Substitutions in a nanobody against a type I restriction modification specificity protein

The target was a type I restriction modification DNA specificity domain-containing protein.

Target sequence: MNKIKLKKIARSNLYSYNLKEDNWEYINYLDTGNITMNHINEIQHINLRVEKLPSRAKRKVRYNNIIYSTVRPSQKHFGIIKNILPNFLVSTGFVVLEIDPLKADADFIYYFLT

Starting nanobody sequence: QVQLQESGGGLVQPGGSLRLSCAASGFFEGRLTMSWVRQAPGEGREWVSSILGEDTIDYYDDSVKGRFTIARDNVKNTLYLLMDSLKSDDTAVYYCTTVFYDEEKPGEYEVWGQGTQVTVSS

The two are predicted to dock like this:
Amino acid sequence: MNKIKLKKIARSNLYSYNLKEDNWEYINYLDTGNITMNHINEIQHINLRVEKLPSRAKRKVRYNNIIYSTVRPSQKHFGIIKNILPNFLVSTGFVVLEIDPLKADADFIYYFLT
Amino acid sequence: QVQLQESGGGLVQPGGSLRLSCAASGFFEGRLTMSWVRQAPGEGREWVSSILGEDTIDYYDDSVKGRFTIARDNVKNTLYLLMDSLKSDDTAVYYCTTVFYDEEKPGEYEVWGQGTQVTVSS
Repeated sequence: MNKIKLKKIARSNLYSYNLKEDNWEYINYLDTGNITMNHINEIQHINLRVEKLPSRAKRKVRYNNIIYSTVRPSQKHFGIIKNILPNFLVSTGFVVLEIDPLKADADFIYYFLT
Repeated sequence: QVQLQESGGGLVQPGGSLRLSCAASGFFEGRLTMSWVRQAPGEGREWVSSILGEDTIDYYDDSVKGRFTIARDNVKNTLYLLMDSLKSDDTAVYYCTTVFYDEEKPGEYEVWGQGTQVTVSS
């Protein structure tokens, strides 16, 4: 994939959990190892009233965001978000890529990147 | 727009059972990811269970695992929460919720039902 072409149609890591303003009592958390080729095998539910927020649980996602891990790319920890859980966070181990819908189709870009 | 309406709440004794329903209506494509969230009086919201749209994978909070079952009837567009072995700690207003994406007017819309009261009292 040509890096310059992606920059023209996409932005990355746009949304983050705000420790001062987001007072969530729980999260549903997707770590890098729990998605492979768009198949989610586990979501960690964390009750923040009794457990601490994991340090990497920071990236918010939106519908059609593409997530991929840049660490050990042969592990194929990537996907496209079609499912938004309540209080949903993904690991900072992902790049979260948002495709501008006026410039490109997210499903096509996902297919092309994978 | 998607609308959600819960029903099936009521008063039940400890150890009893209830089935909650959440009817989804309006215009949407595909299967929505849907969730149950509850709130007891004077407390924060507590996630109970979710069912993902395409994967049909069910997730549960540890406090309800083995007692509650989330299910979906795709013909009726209705989400269910089958609650068994109810405890006093399960007393709450139960909401169903979803985030749907409108492809015609691109954007995410968070939708909540009005809630249904479950009271477990001896």

All structures and binding outcomes described here were predicted by computation, and none was measured.

1. In the Ser50→Ile, Asp55→Lys and Tyr101→Ala design, the predicted interaction with the target was greatly weakened. In the starting binder, Tyr101 in CDR3 lay against target Tyr63, while Ser50 and Asp55 in CDR2 only grazed the surface. The variant could not be placed reliably, so its contacts were unknown, but losing the aromatic ring may have contributed.

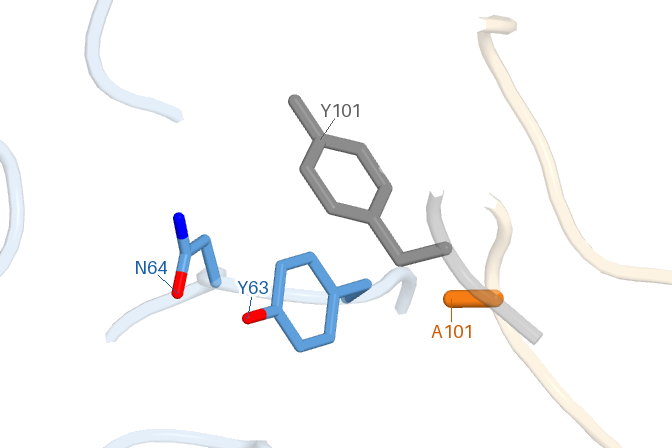
Tyr101→Ala near target Tyr63 and Asn64, with the old side chain gray, the new one orange and target residues blue. These views use one predicted model apiece and draw its polar contacts as dashes; the text goes by what most predictions agree on, which may be fewer bonds.

2. For Ser35→Leu, Tyr59→Phe and Val99→Leu, predicted binding was sharply down. The original residues, one in each CDR, met target Pro86, Glu42 and Ile43, and Ile84, respectively. No dependable complex emerged, perhaps because the larger leucines crowded snug sites.

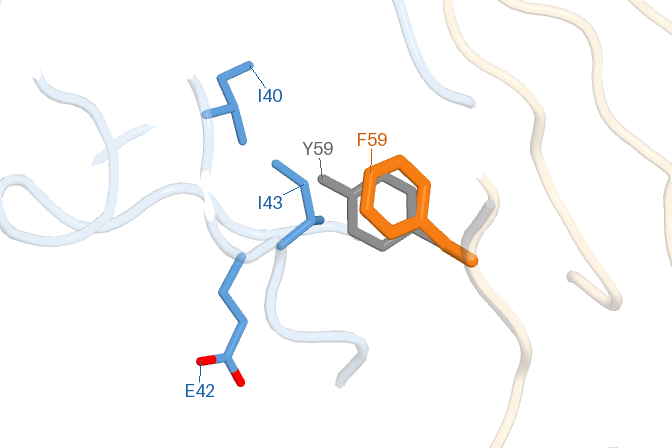
Tyr59→Phe, overlaid on the earlier design's pose, near target Ile40, Glu42 and Ile43.

3. Predicted affinity for the Thr33→Ser and Leu52→Ile design stayed about the same. Like threonine, Ser33 in CDR1 touched target Asn83 and hydrogen-bonded to it, now through its backbone. In CDR2, residue 52 kept target Leu85 but traded Asn83 for Ile43. Binder Ile57 gained target Ile40, while binder Gly53 and Tyr59 lost their links to target Asn83 and Glu42. Gains and losses apparently balanced, and the starting design was retained.

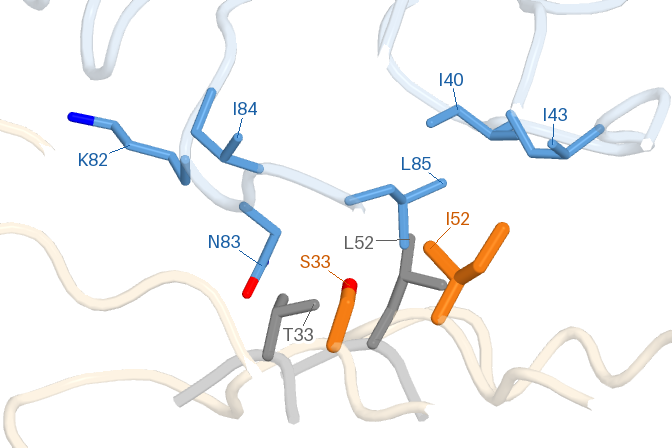
Thr33→Ser and Leu52→Ile near target Ile40, Ile43, Asn83 and Leu85.

4. In the Leu52→Ile and Glu54→Arg design, the modelled interaction was weakened. Ile52 preserved leucine's packing against target Asn83 and Leu85. Binder Glu54 had brushed target Asn83, whereas arginine found no lasting partner. Reversing a charge in CDR2 may have mattered, but the contacts explained little.

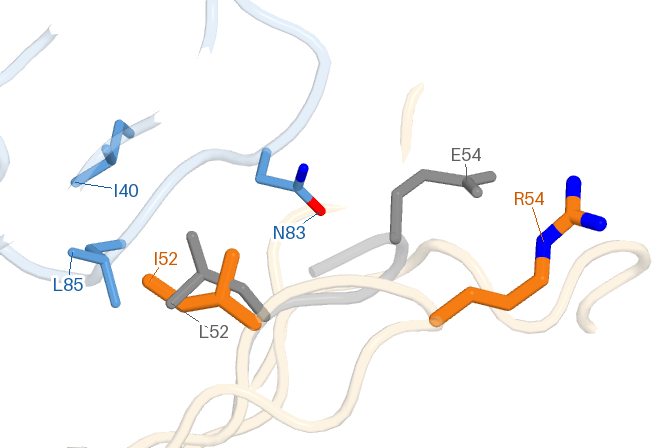
Leu52→Ile and Glu54→Arg near target Ile40, Asn83 and Leu85.

5. For Ser50→Ala and Tyr101→Trp, computed binding was far down. Binder Ser50 had skimmed target Leu85 and Pro86, and Tyr101 had rested on target Tyr63. With no credible arrangement for the variant, the effect of removing the serine hydroxyl could not be separated from that of enlarging the ring.

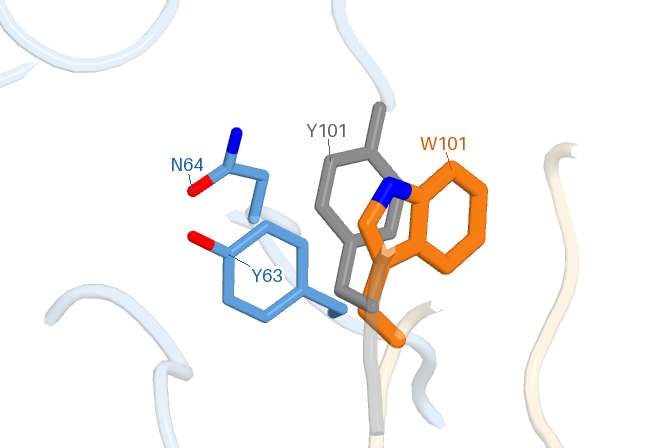
Tyr101→Trp near target Tyr63 and Asn64.

6. Predicted affinity for the Leu52→Asp and Val99→Pro design fell steeply. Binder Leu52 had covered target Asn83 and Leu85, and Val99 had met target Ile84. The variant had no clear placement. Burying a charge against a nonpolar patch is costly, and proline restricts the backbone, so either could have been responsible.

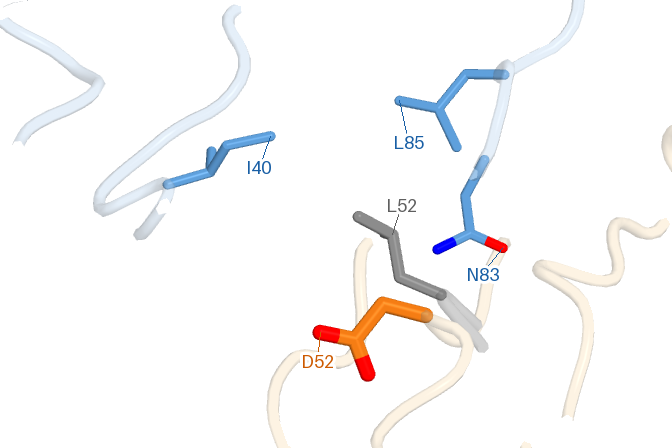
Leu52→Asp near target Ile40, Asn83 and Leu85.

7. In the Tyr101→Trp, Glu103→Ala and Glu108→Asp design, the predicted interaction was strengthened. Within CDR3, Trp101 kept the contact with target Tyr63 and also reached target Pro101, while Ala103 gave up a glancing touch on Tyr63. The shorter Asp108 retained packing against target Arg62 and a hydrogen bond to the backbone of Tyr63, though it no longer packed against that tyrosine. Binder Tyr59 lost target Glu42. The broader ring plausibly helped by covering more nonpolar surface, although its effect was not isolated. This became the best design so far, and all three substitutions were carried forward.

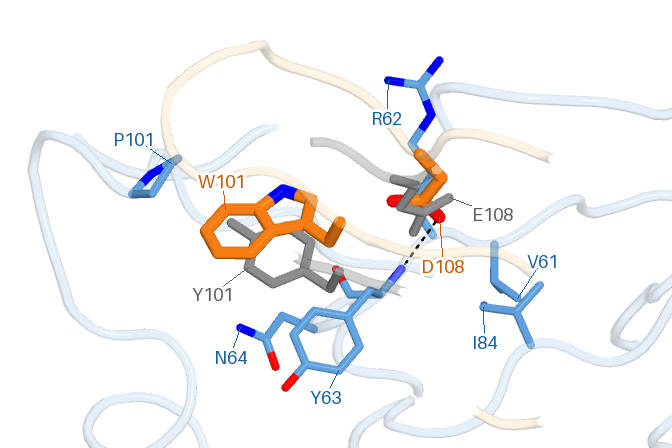
Glu108→Asp and Tyr101→Trp near target Arg62, Tyr63 and Pro101.

8. For Thr33→Ile, Ser50→Tyr and Val99→Phe, predicted binding was far below that of design 7. Binder Thr33 had hydrogen-bonded to target Asn83, which an isoleucine side chain cannot do. The two new rings may also have been too large beside target Ile84, Leu85 and Pro86, but no trustworthy structure showed this.

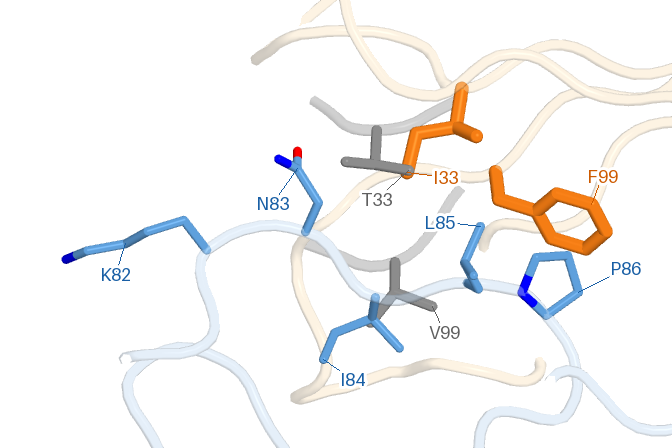
Thr33→Ile and Val99→Phe near the target stretch from Lys82 to Pro86.

9. Predicted affinity for the Ser35→Leu and Ser50→Leu design dropped greatly. Both binder serines had faced target Pro86, Ser35 closely and Ser50 marginally. Leucine would suit that nonpolar ring chemically, so the absence of a settled complex suggested a shortage of room at one or both positions.

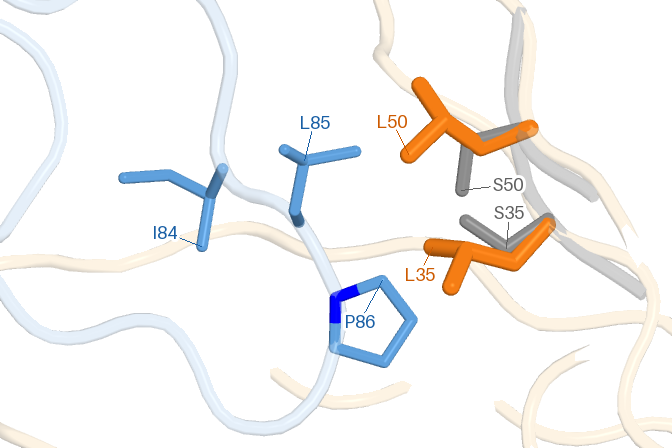
Ser50→Leu and Ser35→Leu, overlaid on the earlier design's pose, near target Ile84, Leu85 and Pro86.

10. In the Thr33→Tyr and Gly53→Thr design, the computed interaction was severely weakened. Both original residues had hydrogen-bonded to target Asn83, glycine through its backbone. The new contacts were uncertain, but added bulk around that asparagine could have disrupted both bonds.

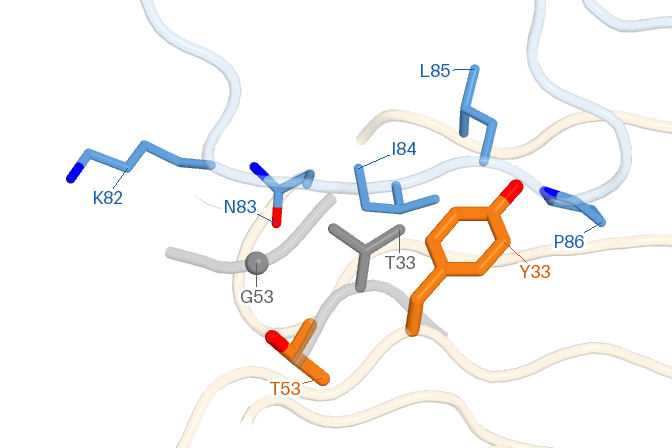
Thr33→Tyr and Gly53→Thr near target Lys82, Asn83 and Ile84.

11. For Thr33→Ser, Leu52→Asn and Gly53→Val, expected binding was sharply down. Binder residues 33 and 52 still touched target Asn83, and Val53 kept the backbone hydrogen bond to it. However, Ser33 lacked the hydrogen bond that threonine had made. That loss, or the polar replacement for leucine, may have contributed, although the contact changes were modest for so large a fall.

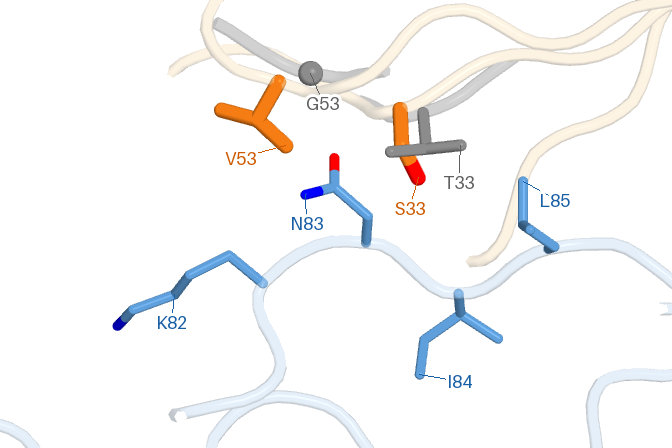
Thr33→Ser and Gly53→Val near target Lys82, Asn83, Ile84 and Leu85.

12. Predicted affinity for the Thr33→Leu and Tyr59→Pro design went far down, and no reliable binding mode was found. Leucine lacked the hydroxyl that Thr33 had offered target Asn83. Proline removed the ring lying against target Ile43 and may also have distorted the end of CDR2.

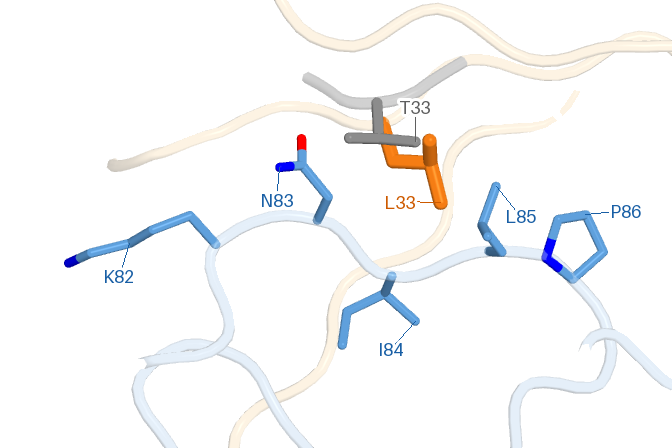
Thr33→Leu, overlaid on the earlier design's pose, near target Lys82 through Pro86.

13. In the Leu52→Lys, Gly53→Pro and Tyr59→Ile design, the modelled interaction was greatly weakened. Binder residues 52 and 53 had engaged target Asn83, and Tyr59 had engaged target Ile43. The variant's position was unresolved. A new charge, a stiffer backbone and a missing ring could each have spoiled the fit of CDR2.

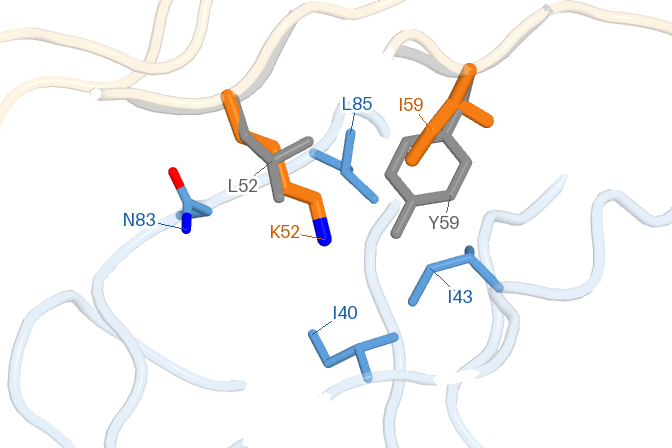
Leu52→Lys and Tyr59→Ile, overlaid on the earlier design's pose, near target Ile40, Ile43, Asn83 and Leu85.

14. For Thr33→Val, Ser50→Asp and Trp101→Gln, predicted binding was steeply down, with no convincing complex. Valine removed the hydroxyl facing target Asn83, aspartate brought charge near target Leu85 and Pro86, and glutamine replaced the ring spanning target Tyr63 and Pro101. Any of these might have been costly.

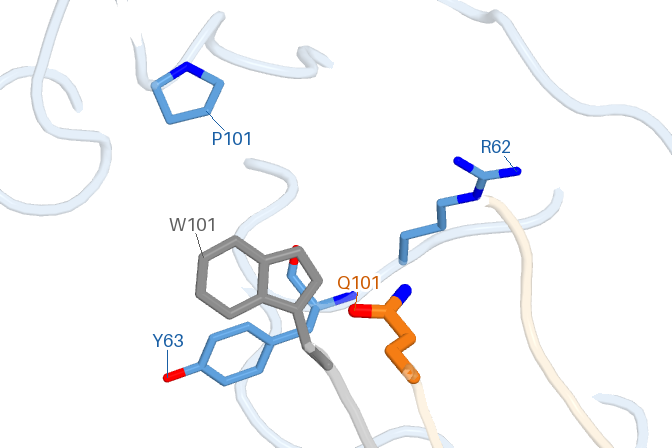
Trp101→Gln near target Arg62, Tyr63 and Pro101.

15. Predicted affinity for the Gly53→Val and Lys105→Arg design went up. Val53 kept the backbone hydrogen bond to target Asn83 and added packing against it. Residue 105 in CDR3 had no persistent target contact before or after. Nearby, binder Thr33 gained a hydrogen bond to the backbone of target Lys82, Glu54 gained one to target Asn83, and Ser50 settled against target Leu85. Valine may have tightened this region, although it had not rescued design 11, where Thr33 and Leu52 were also replaced. Both substitutions were carried forward in the new best design so far.

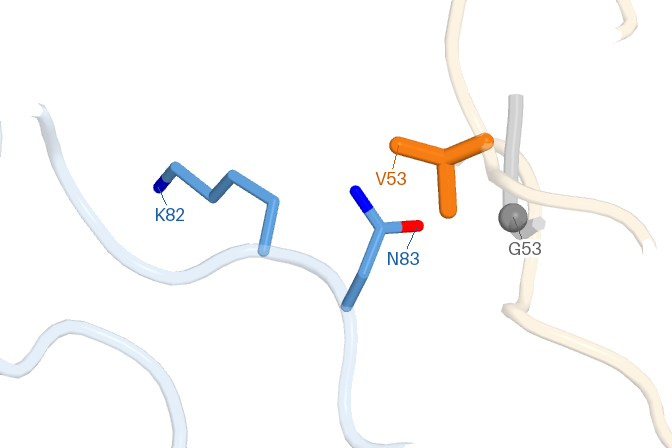
Gly53→Val near target Lys82 and Asn83.

16. In the Val53→Asp, Tyr59→Arg and Val99→Leu design, the predicted interaction was much weaker than in design 15. There, binder Val53 met target Asn83, Val99 met target Ile84, and Tyr59 lay against target Glu42 and Ile43, hydrogen-bonding to the latter's backbone. The variant could not be positioned with confidence. Two new charges and a longer side chain may have disturbed these packing sites.

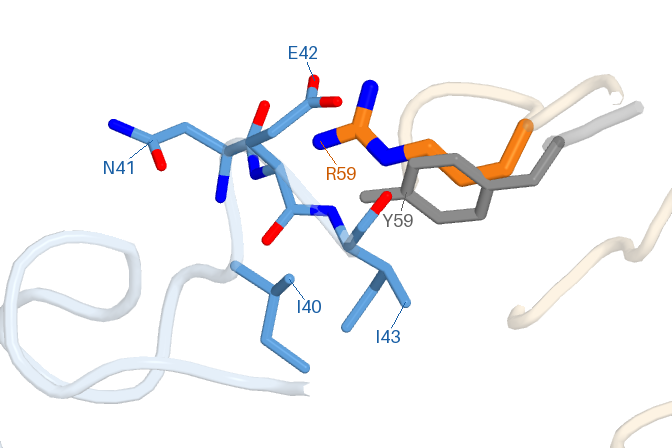
Tyr59→Arg near target Ile40, Asn41, Glu42 and Ile43.

17. For Ser50→Ala, Glu54→Val and Thr97→Tyr, computed binding was far down, leaving the new contacts undetermined. Binder Ser50 had touched target Leu85, and Glu54 had made a hydrogen bond to target Asn83 that valine's side chain could not reproduce. Thr97, at the base of CDR3, had only grazed target Pro86, and tyrosine may have overfilled that space.

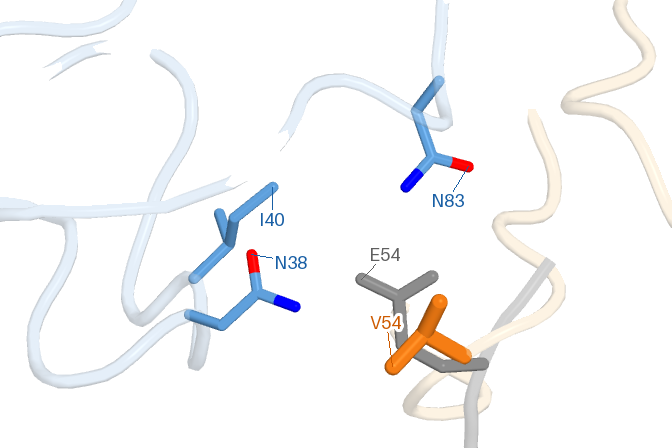
Glu54→Val, overlaid on the earlier design's pose, near target Asn38, Ile40 and Asn83.

18. Predicted affinity for the Ser50→Tyr and Val53→Trp design fell sharply. The compact original side chains already reached target Leu85 and Asn83, respectively. Large rings probably exceeded the available room, though there was no dependable structure to confirm it.

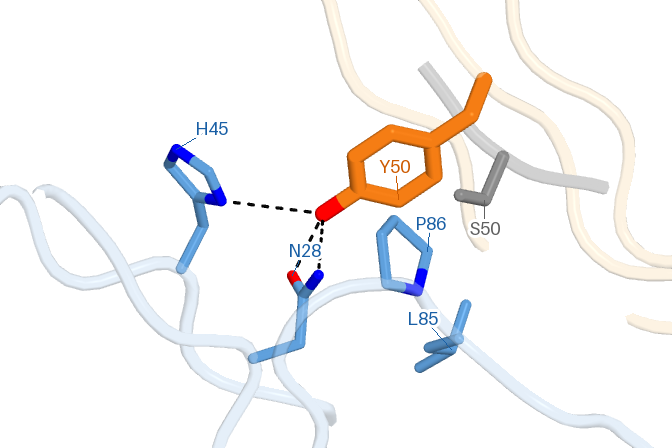
Ser50→Tyr near target Asn28, His45, Leu85 and Pro86.

19. In the Ser35→Ala, Ser50→Asp and Leu52→Tyr design, the modelled interaction was greatly weakened. Together, the original residues had covered target Pro86, Leu85 and Asn83. No clear complex formed in the prediction, possibly because both a charge and a bulky ring were introduced beside target Leu85.

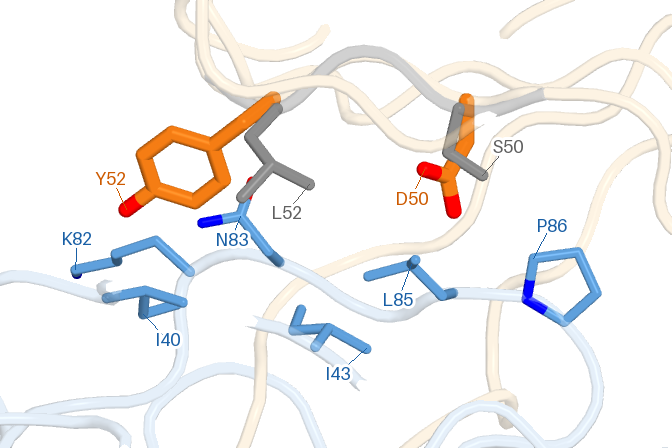
Leu52→Tyr and Ser50→Asp near target Ile43, Asn83, Leu85 and Pro86.

The best design overall was design 15, carrying Gly53→Val, Tyr101→Trp, Glu103→Ala, Lys105→Arg and Glu108→Asp. It was predicted to bind far better than the starting nanobody, with moderate confidence in the modelled interface.

Final sequence: QVQLQESGGGLVQPGGSLRLSCAASGFFEGRLTMSWVRQAPGEGREWVSSILVEDTIDYYDDSVKGRFTIARDNVKNTLYLLMDSLKSDDTAVYYCTTVFWDAERPGDYEVWGQGTQVTVSS

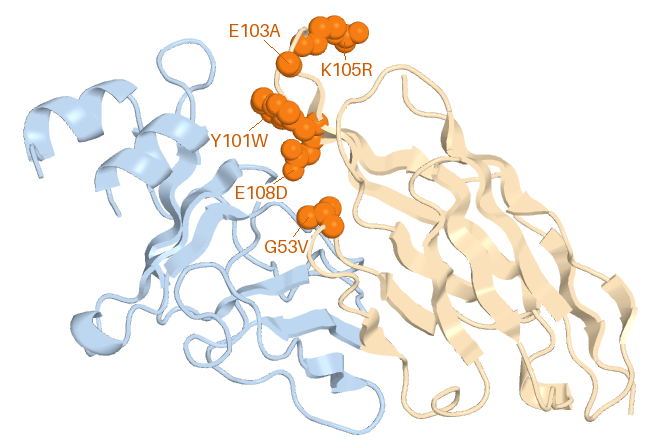
The whole final complex, with the target pale blue, the binder pale orange and side chains that differ from the start as orange spheres.

The predictions favored a binder that fitted closely around the target stretch from Lys82 to Pro86. Target Asn83 was held by hydrogen bonds from binder Thr33, Glu54 and the backbone of Val53, with aliphatic packing from Leu52 and Val53. The nonpolar target residues Ile84, Leu85 and Pro86 were met by compact binder side chains at Val99, Ser50 and Ser35.

On one flank, the favored design had a broad aromatic ring at binder position 101 against target Tyr63 and Pro101, and an acidic residue at 108 beside target Arg62 and the Tyr63 backbone. On the other, binder Tyr59 covered target Glu42 and Ile43. Framework residues, never varied, also contributed: Val37 and Trp47 met target Pro86, and Trp47 and Asp61 met target His45.

The predictions disfavored designs with extra bulk at binder positions 33, 35, 50 or 99, charge at 50, 52, 53 or 59, proline at 53, 59 or 99, or no ring at 101. Because substitutions always came in groups, these were patterns across designs, and no single substitution was shown to be responsible.